# Substitutions in a minibinder against YezG

Our target is the antitoxin YezG from Listeria.

Target sequence: MGDSKVDTTKMEELYQEIATEINMIIPEQWSEVLLYSEVEEHSDATFFYYYPMGKTTPIYSLDIEDIEGVDVEEVDNGLSNLSDLLRKLWNEFIVNKQEPWKSLNFTLNSKGKFNIQYSYEDLEKDGYDYVDRVAIWEYEKLNMLPKSTDVSAIELIENYKKKI

Starting binder: MKLPPAIAKLLREGKSAKAKNGYHIFAVKDGDKAIVYALSAEDNKEFLEAFDNDDDNDPEAKQLRLLRKYGRQFTLYN

Structure prediction before any mutation:
Amino acid sequence: MGDSKVDTTKMEELYQEIATEINMIIPEQWSEVLLYSEVEEHSDATFFYYYPMGKTTPIYSLDIEDIEGVDVEEVDNGLSNLSDLLRKLWNEFIVNKQEPWKSLNFTLNSKGKFNIQYSYEDLEKDGYDYVDRVAIWEYEKLNMLPKSTDVSAIELIENYKKKI
Amino acid sequence: MKLPPAIAKLLREGKSAKAKNGYHIFAVKDGDKAIVYALSAEDNKEFLEAFDNDDDNDPEAKQLRLLRKYGRQFTLYN
Repeated sequence: MGDSKVDTTKMEELYQEIATEINMIIPEQWSEVLLYSEVEEHSDATFFYYYPMGKTTPIYSLDIEDIEGVDVEEVDNGLSNLSDLLRKLWNEFIVNKQEPWKSLNFTLNSKGKFNIQYSYEDLEKDGYDYVDRVAIWEYEKLNMLPKSTDVSAIELIENYKKKI
Repeated sequence: MKLPPAIAKLLREGKSAKAKNGYHIFAVKDGDKAIVYALSAEDNKEFLEAFDNDDDNDPEAKQLRLLRKYGRQFTLYN
């Protein structure tokens, strides 16, 4: 057995568990999922959006509980399990003596194809707090615009794009 | 890591605070960790209007449900 080097088997198992949990949480047929996660030693945040099949307006993972007929307790448990899986993935980098990521993008389509992109960029040092980082992500990944009355969020996105 | 003192205070008092960056911060205890809800000034305005207009008789449950709708959440660990 050639297991003397960094073993990615557990990470690959976690990718499958993450995809499975997302699919179990969503109460309808869907075409695409986009997940965002940040993990640090003492804090984390994980959420996703999904597109219902045939729809162009995505649904926020924390809004799933508002869908008619959804069991709120089951959704809450699923979202909690999902967050735990992302922390386990983060911990696998530490166990394998690799620098752990600051944020992660996970995309999944209805055919089971997924893509994972890690980022080591620390936007907080640039003055972007969590709500700022979420607004930037929503714009970049979903083309989601802040409300027209939220002048500060609009300015935030414009300034961020100029710095890239 | 210890919870930031401001968050620990919010958990003890059950109230919100306005952060230096202009966001409104609410904290809810969840076992040994804290769930923090951060709302922009605009989202906080909408949250307060929604709270006043919602007829749920359980104010703690109403607050939590509306915080999840209007806020962005992250978890802090001790």

All the structures and binding effects here are computed rather than measured, so they may be mistaken.

## 1. R72L

Bearing R72L, the binder is predicted to bind less strongly than the start, our first working design. Arg72, on the binder's fourth strand, lies against the target's Tyr130, Val131 and Val134 and forms a salt bridge with Glu138. Leucine lacks both the reach and the charge, which may be why this design has no dependable placement.

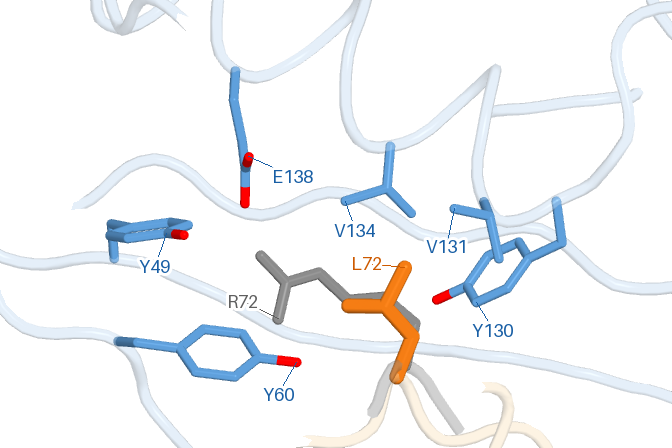
R72L, with the old side chain gray, the new one orange, and target residues including Tyr130, Val134 and Glu138 blue. Only one of the repeated predictions is pictured each time, with dashes for its possible hydrogen bonds; the discussion ignores those that don't recur across predictions.

## 2. N78S

For predicted binding, N78S is inconsequential. The binder's terminal asparagine only grazes the target's His42, and serine makes no lasting contact, so there seems little to lose.

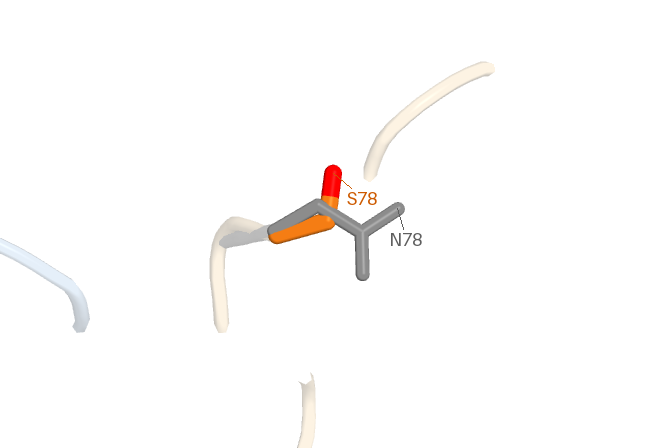
N78S, with no target residue near enough to draw.

## 3. T75I

In silico, the T75I design's affinity is on par with the working design's. Either residue, on the binder's fourth strand, hydrogen-bonds to the target's Asp44 backbone to backbone, a link that needs no side-chain hydroxyl. We keep threonine.

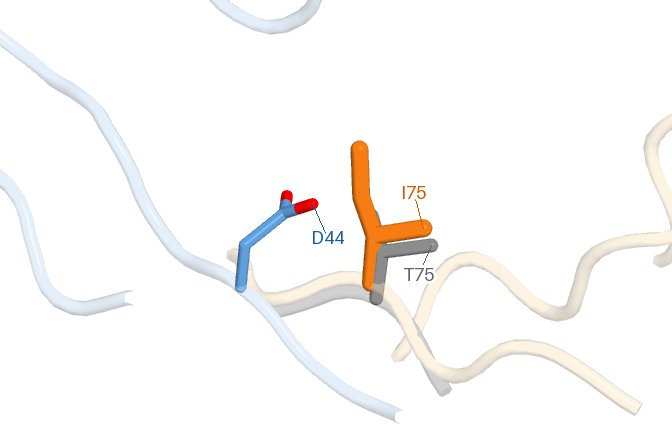
T75I beside the target's Asp44.

## 4. R68K

Carrying R68K, the modelled complex appears far more stable. On the binder's third helix, lysine keeps arginine's salt bridges to the target's Glu65 and Asp76, and also rests against Glu65. Perhaps its compact charged tip fits this acidic pair better. Elsewhere, the binder's Met1 gains backbone hydrogen bonds to the target's Glu40 and Ser43 and contact with Tyr130. This becomes our working design.

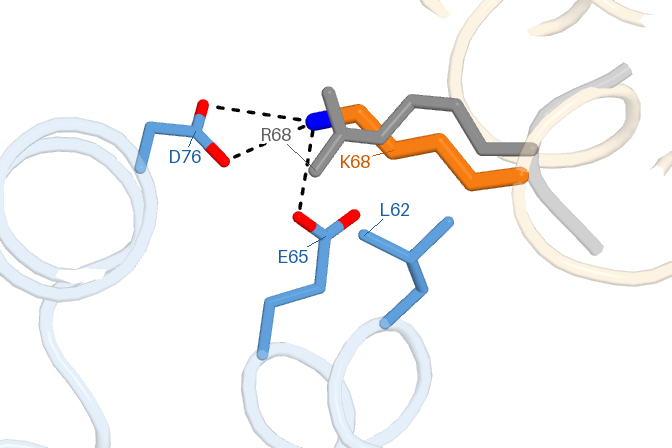
R68K with the target's Leu62, Glu65 and Asp76.

## 5. K68N

With K68N, the binder is expected to bind far less strongly. Short, neutral asparagine cannot replace lysine's salt bridges to the target's Glu65 and Asp76, and no convincing bound arrangement emerges. Positive charge seems to matter here.

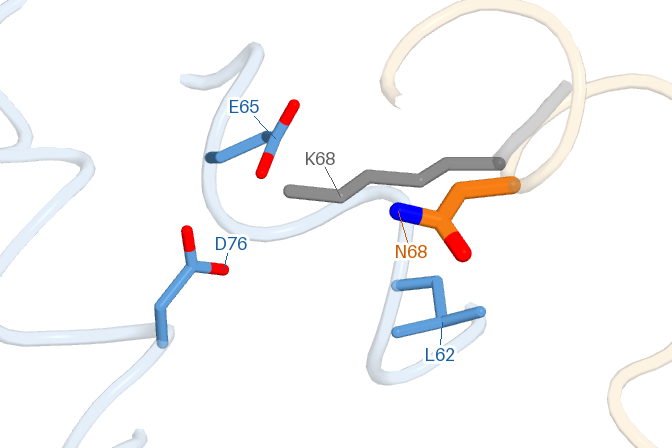
K68N laid onto the earlier pose, near the target's Glu65 and Asp76.

## 6. T75I

For predicted binding, T75I, now alongside Lys68, is very harmful. The binder shifts, and position 75 trades its backbone bond with the target's Asp44 for packing against Tyr130. The binder's Met1 loses its contacts, while its Asn21 and Tyr23 reach the target's Ser152 and Asp150, respectively. Isoleucine was tolerated alongside Arg68, and the contacts don't tell us why the background matters so much.

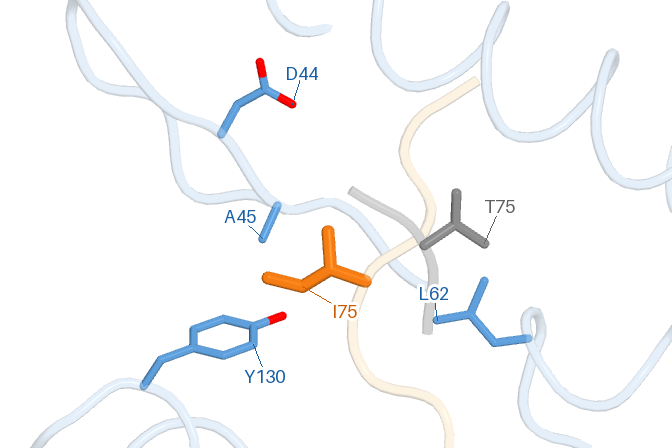
T75I, with the old binder laid onto the new pose, near the target's Asp44 and Tyr130.

## 7. Y77N

The Y77N design's computed affinity declines relative to the working design's. Tyr77, on the binder's fourth strand, lies along the target's His42, Ser43 and Asp44 and hydrogen-bonds to Asp44. Asparagine keeps the backbone pairing but touches only His42, and the binder's Met1 contacts disappear too. The ring's broad coverage is probably what we miss.

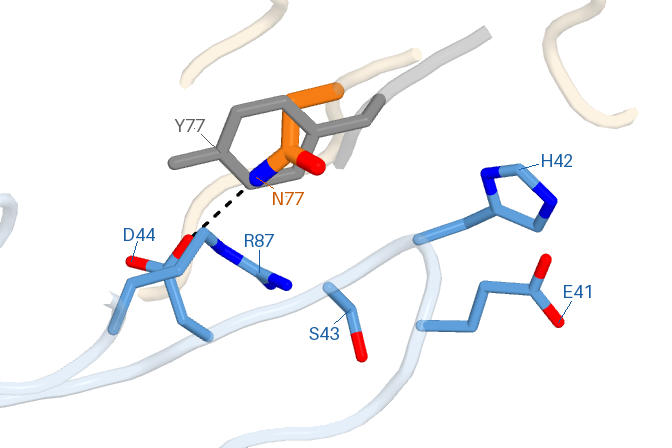
Y77N beside the target's His42, Ser43 and Asp44.

## 8. P4A/E42Q

Carrying P4A/E42Q, the modelled complex appears as stable as the working design's. Binder loop position 4 has no lasting contact either way. On the second helix, glutamine trades a hydrogen bond to the target's Thr149 for packing. The binder's Asp43 gains a salt bridge to the target's Lys147, while binder Met1 lets go, so gains and losses may cancel. We keep neither substitution.

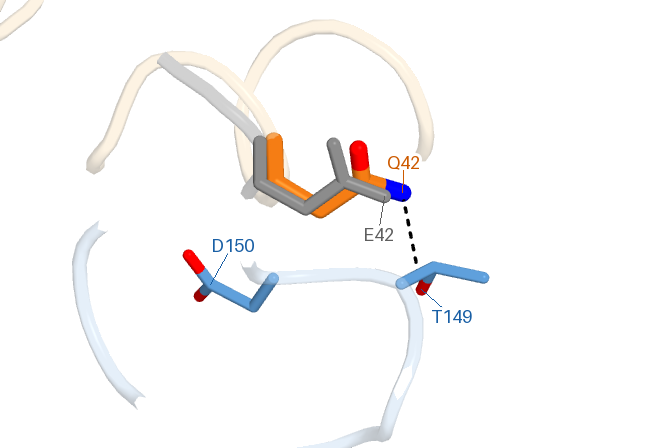
E42Q beside the target's Thr149 and Asp150.

## 9. R72F

Bearing R72F, the binder is predicted to bind much more weakly, and its placement becomes uncertain. Phenylalanine could in principle cover the target's Tyr130 and Val134, but like leucine it offers Glu138 no charge. Hydrophobic bulk alone appears insufficient.

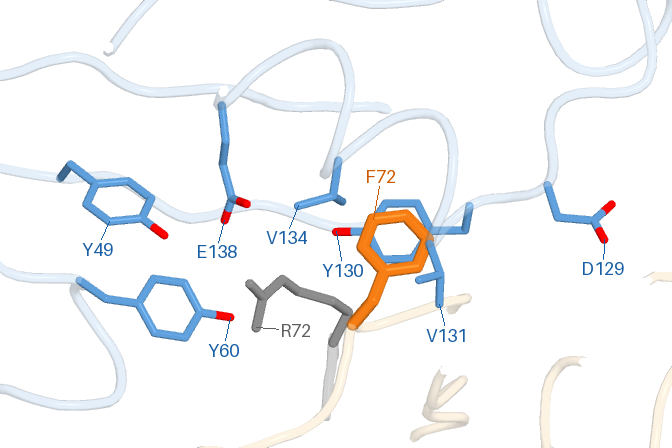
R72F laid onto the earlier pose, among the target's Tyr130, Val134 and Glu138.

## 10. R72P/L76F

For modelled binding, R72P/L76F is severely harmful, leaving no reliable pose. Proline removes the salt bridge to the target's Glu138 and generally disrupts strands, whereas the binder's Leu76 only brushes the target's His42 and Ser43. We may suspect proline, but we cannot separate the two substitutions.

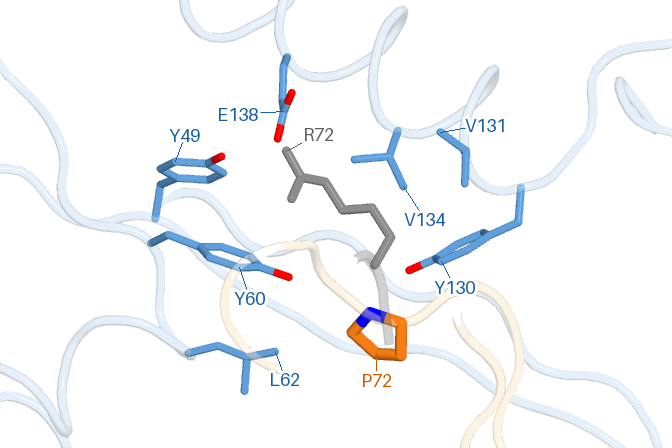
R72P laid onto the earlier pose, near the target's Tyr130, Val134 and Glu138.

## 11. N78D

In silico, the N78D design's affinity matches the working design's. The binder's last residue gains a backbone hydrogen bond to the target's His42 without evident benefit, so asparagine stays.

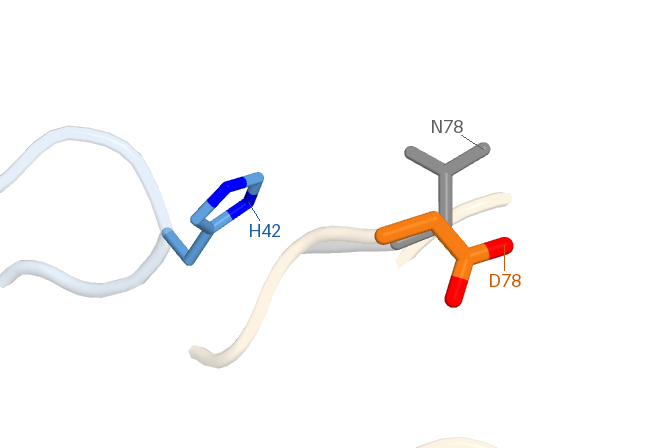
N78D beside the target's His42.

## 12. K33E

With K33E, the predicted complex appears far less stable. Lys33, on the binder's third strand, hardly reaches the target's Ser80, yet the glutamate design cannot be placed with confidence. Direct contacts don't explain this, though reversing a charge near an acidic target could cause repulsion.

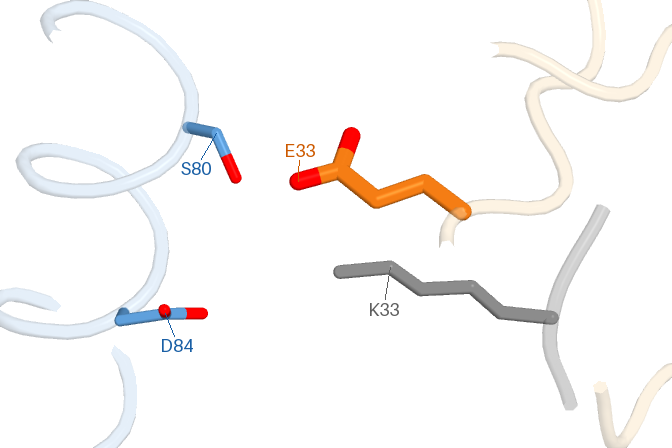
K33E laid onto the earlier pose, near the target's Ser80 and Asp84.

## 13. Y23K

Bearing Y23K, the binder is predicted to bind more strongly. Tyr23, on its second strand, lies against the target's Asp129, Val131 and Asp132 and hydrogen-bonds to Asp132. Lysine still touches Asp129 and Val131 and forms salt bridges with both aspartates, plausibly a better match for this acidic patch. Lys23 joins Lys68 in our working design.

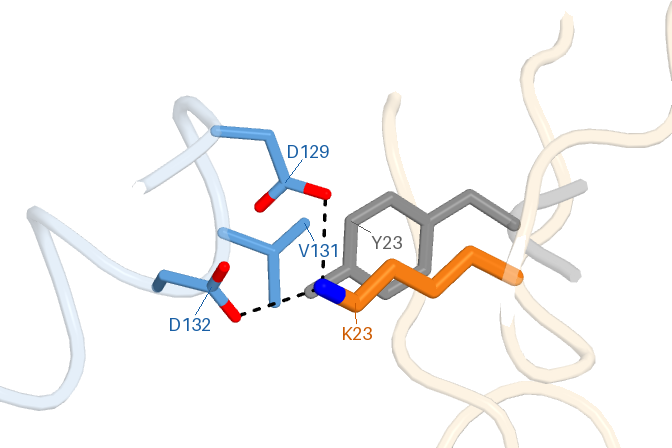
Y23K with the target's Asp129, Val131 and Asp132.

## 14. S40W/R72W

For predicted binding, S40W/R72W is very damaging, and no trustworthy pose remains. The binder's Ser40 sits in a loop skimming the target's Val131 and Asp150, where tryptophan may be too large. At binder position 72, tryptophan cannot form the salt bridge to the target's Glu138. Either or both could be responsible.

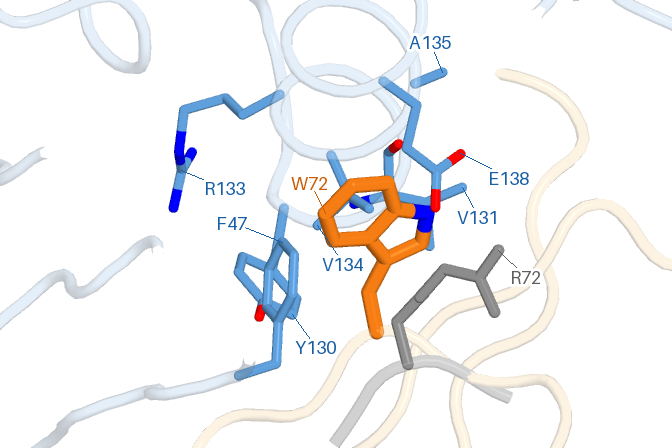
R72W laid onto the earlier pose, among the target's Tyr130, Val134 and Glu138.

## 15. E42Q

With E42Q alone, computed affinity is level with the working design's. Glutamine again gives up the hydrogen bond to the target's Thr149 while resting against Thr149 and Asp150. The negative charge seems dispensable, but the working design stays as it is.

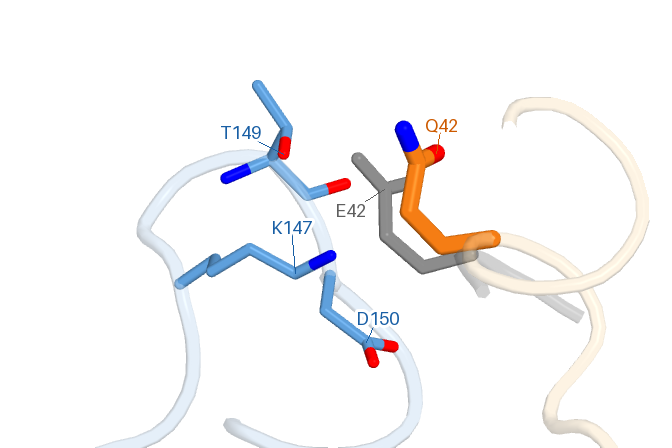
E42Q with the target's Lys147, Thr149 and Asp150.

## 16. R12M/L76Y

Carrying R12M/L76Y, the modelled complex appears about as stable as the working design's. Position 12, on the binder's first helix, loses a faint touch on the target's His42, while the new tyrosine settles against that histidine. The binder's Lys2 also stops packing against the target's Glu124. These small exchanges may offset each other, and we keep neither substitution.

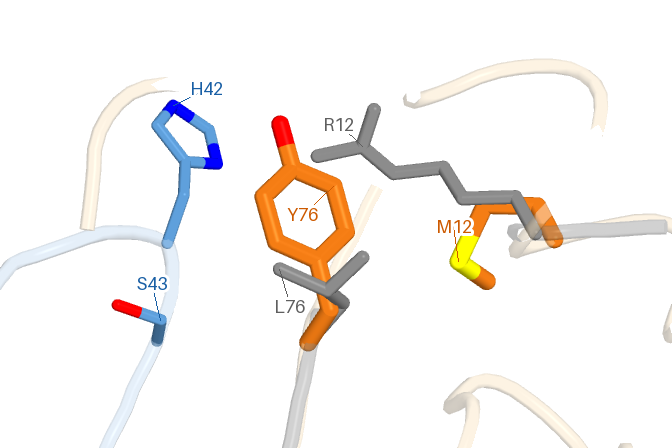
L76Y and R12M near the target's His42 and Ser43.

## 17. I25Y/E42Q

Bearing I25Y/E42Q, the binder is expected to bind more strongly, and we keep both. On its second strand, Ile25 has no lasting target contact, whereas tyrosine just reaches the target's Asp129. The binder's Gln42 packs as we saw before. Its Asn21 and Ser40 gain hydrogen bonds to the target's Asp129 and Asp150, respectively, and its Asp43 gains a salt bridge to the target's Lys147. Since E42Q alone is neutral, Tyr25 seems to be needed, perhaps acting indirectly or together with glutamine.

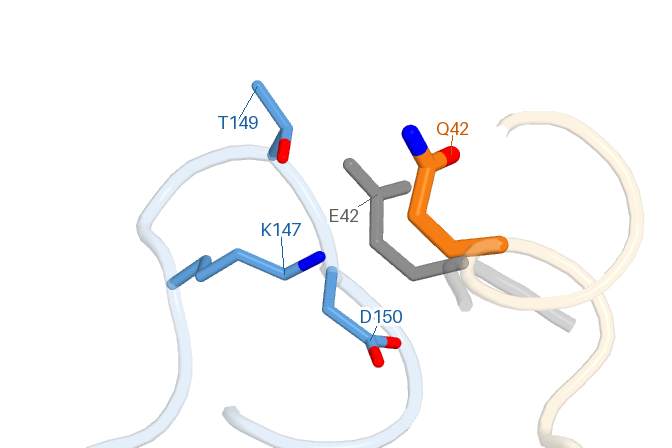
E42Q near the target's Lys147, Thr149 and Asp150.

## What YezG wants from a binder

Our best design carries Y23K/I25Y/E42Q/R68K. It is predicted to bind far better than the start, with a confidently modelled interface.

Its sequence: MKLPPAIAKLLREGKSAKAKNGKHYFAVKDGDKAIVYALSAQDNKEFLEAFDNDDDNDPEAKQLRLLKKYGRQFTLYN

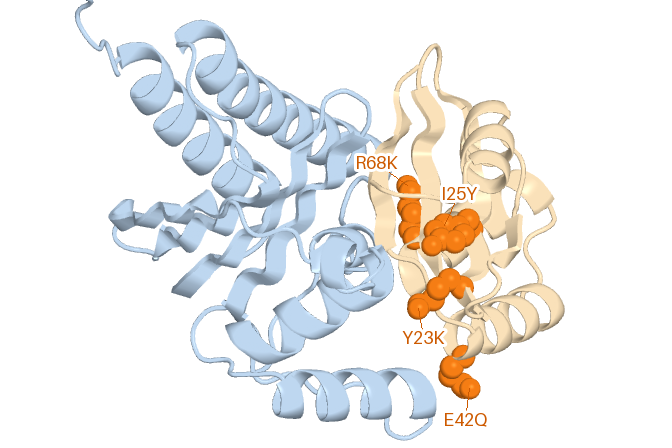
The whole complex, with the target pale blue, the binder pale orange and the side chains that differ from the start as orange spheres.

The predictions favor long, positive side chains at three acidic sites on the target: binder Lys23 at Asp129 and Asp132, binder Lys68 at Glu65 and Asp76, and binder Arg72 at Glu138, where it also covers Tyr130 and Val134. Shape seems to count too, since lysine outdoes arginine at position 68.

They also favor backbone pairing from the binder's Thr75 and Tyr77 to the target's Asp44 and His42, with a broad aromatic side chain at 77. Binder Tyr25 and Gln42 are favored as a pair, accompanied by extra polar contacts nearby.

On the binder, the predictions argue against hydrophobic replacements for Arg72, short neutral side chains at 68 or 77, a negative charge at 33, and isoleucine at 75 once Lys68 is present. The substitutions tried at 4, 12 and 78, and tyrosine at 76, appear tolerated but bring no predicted gain.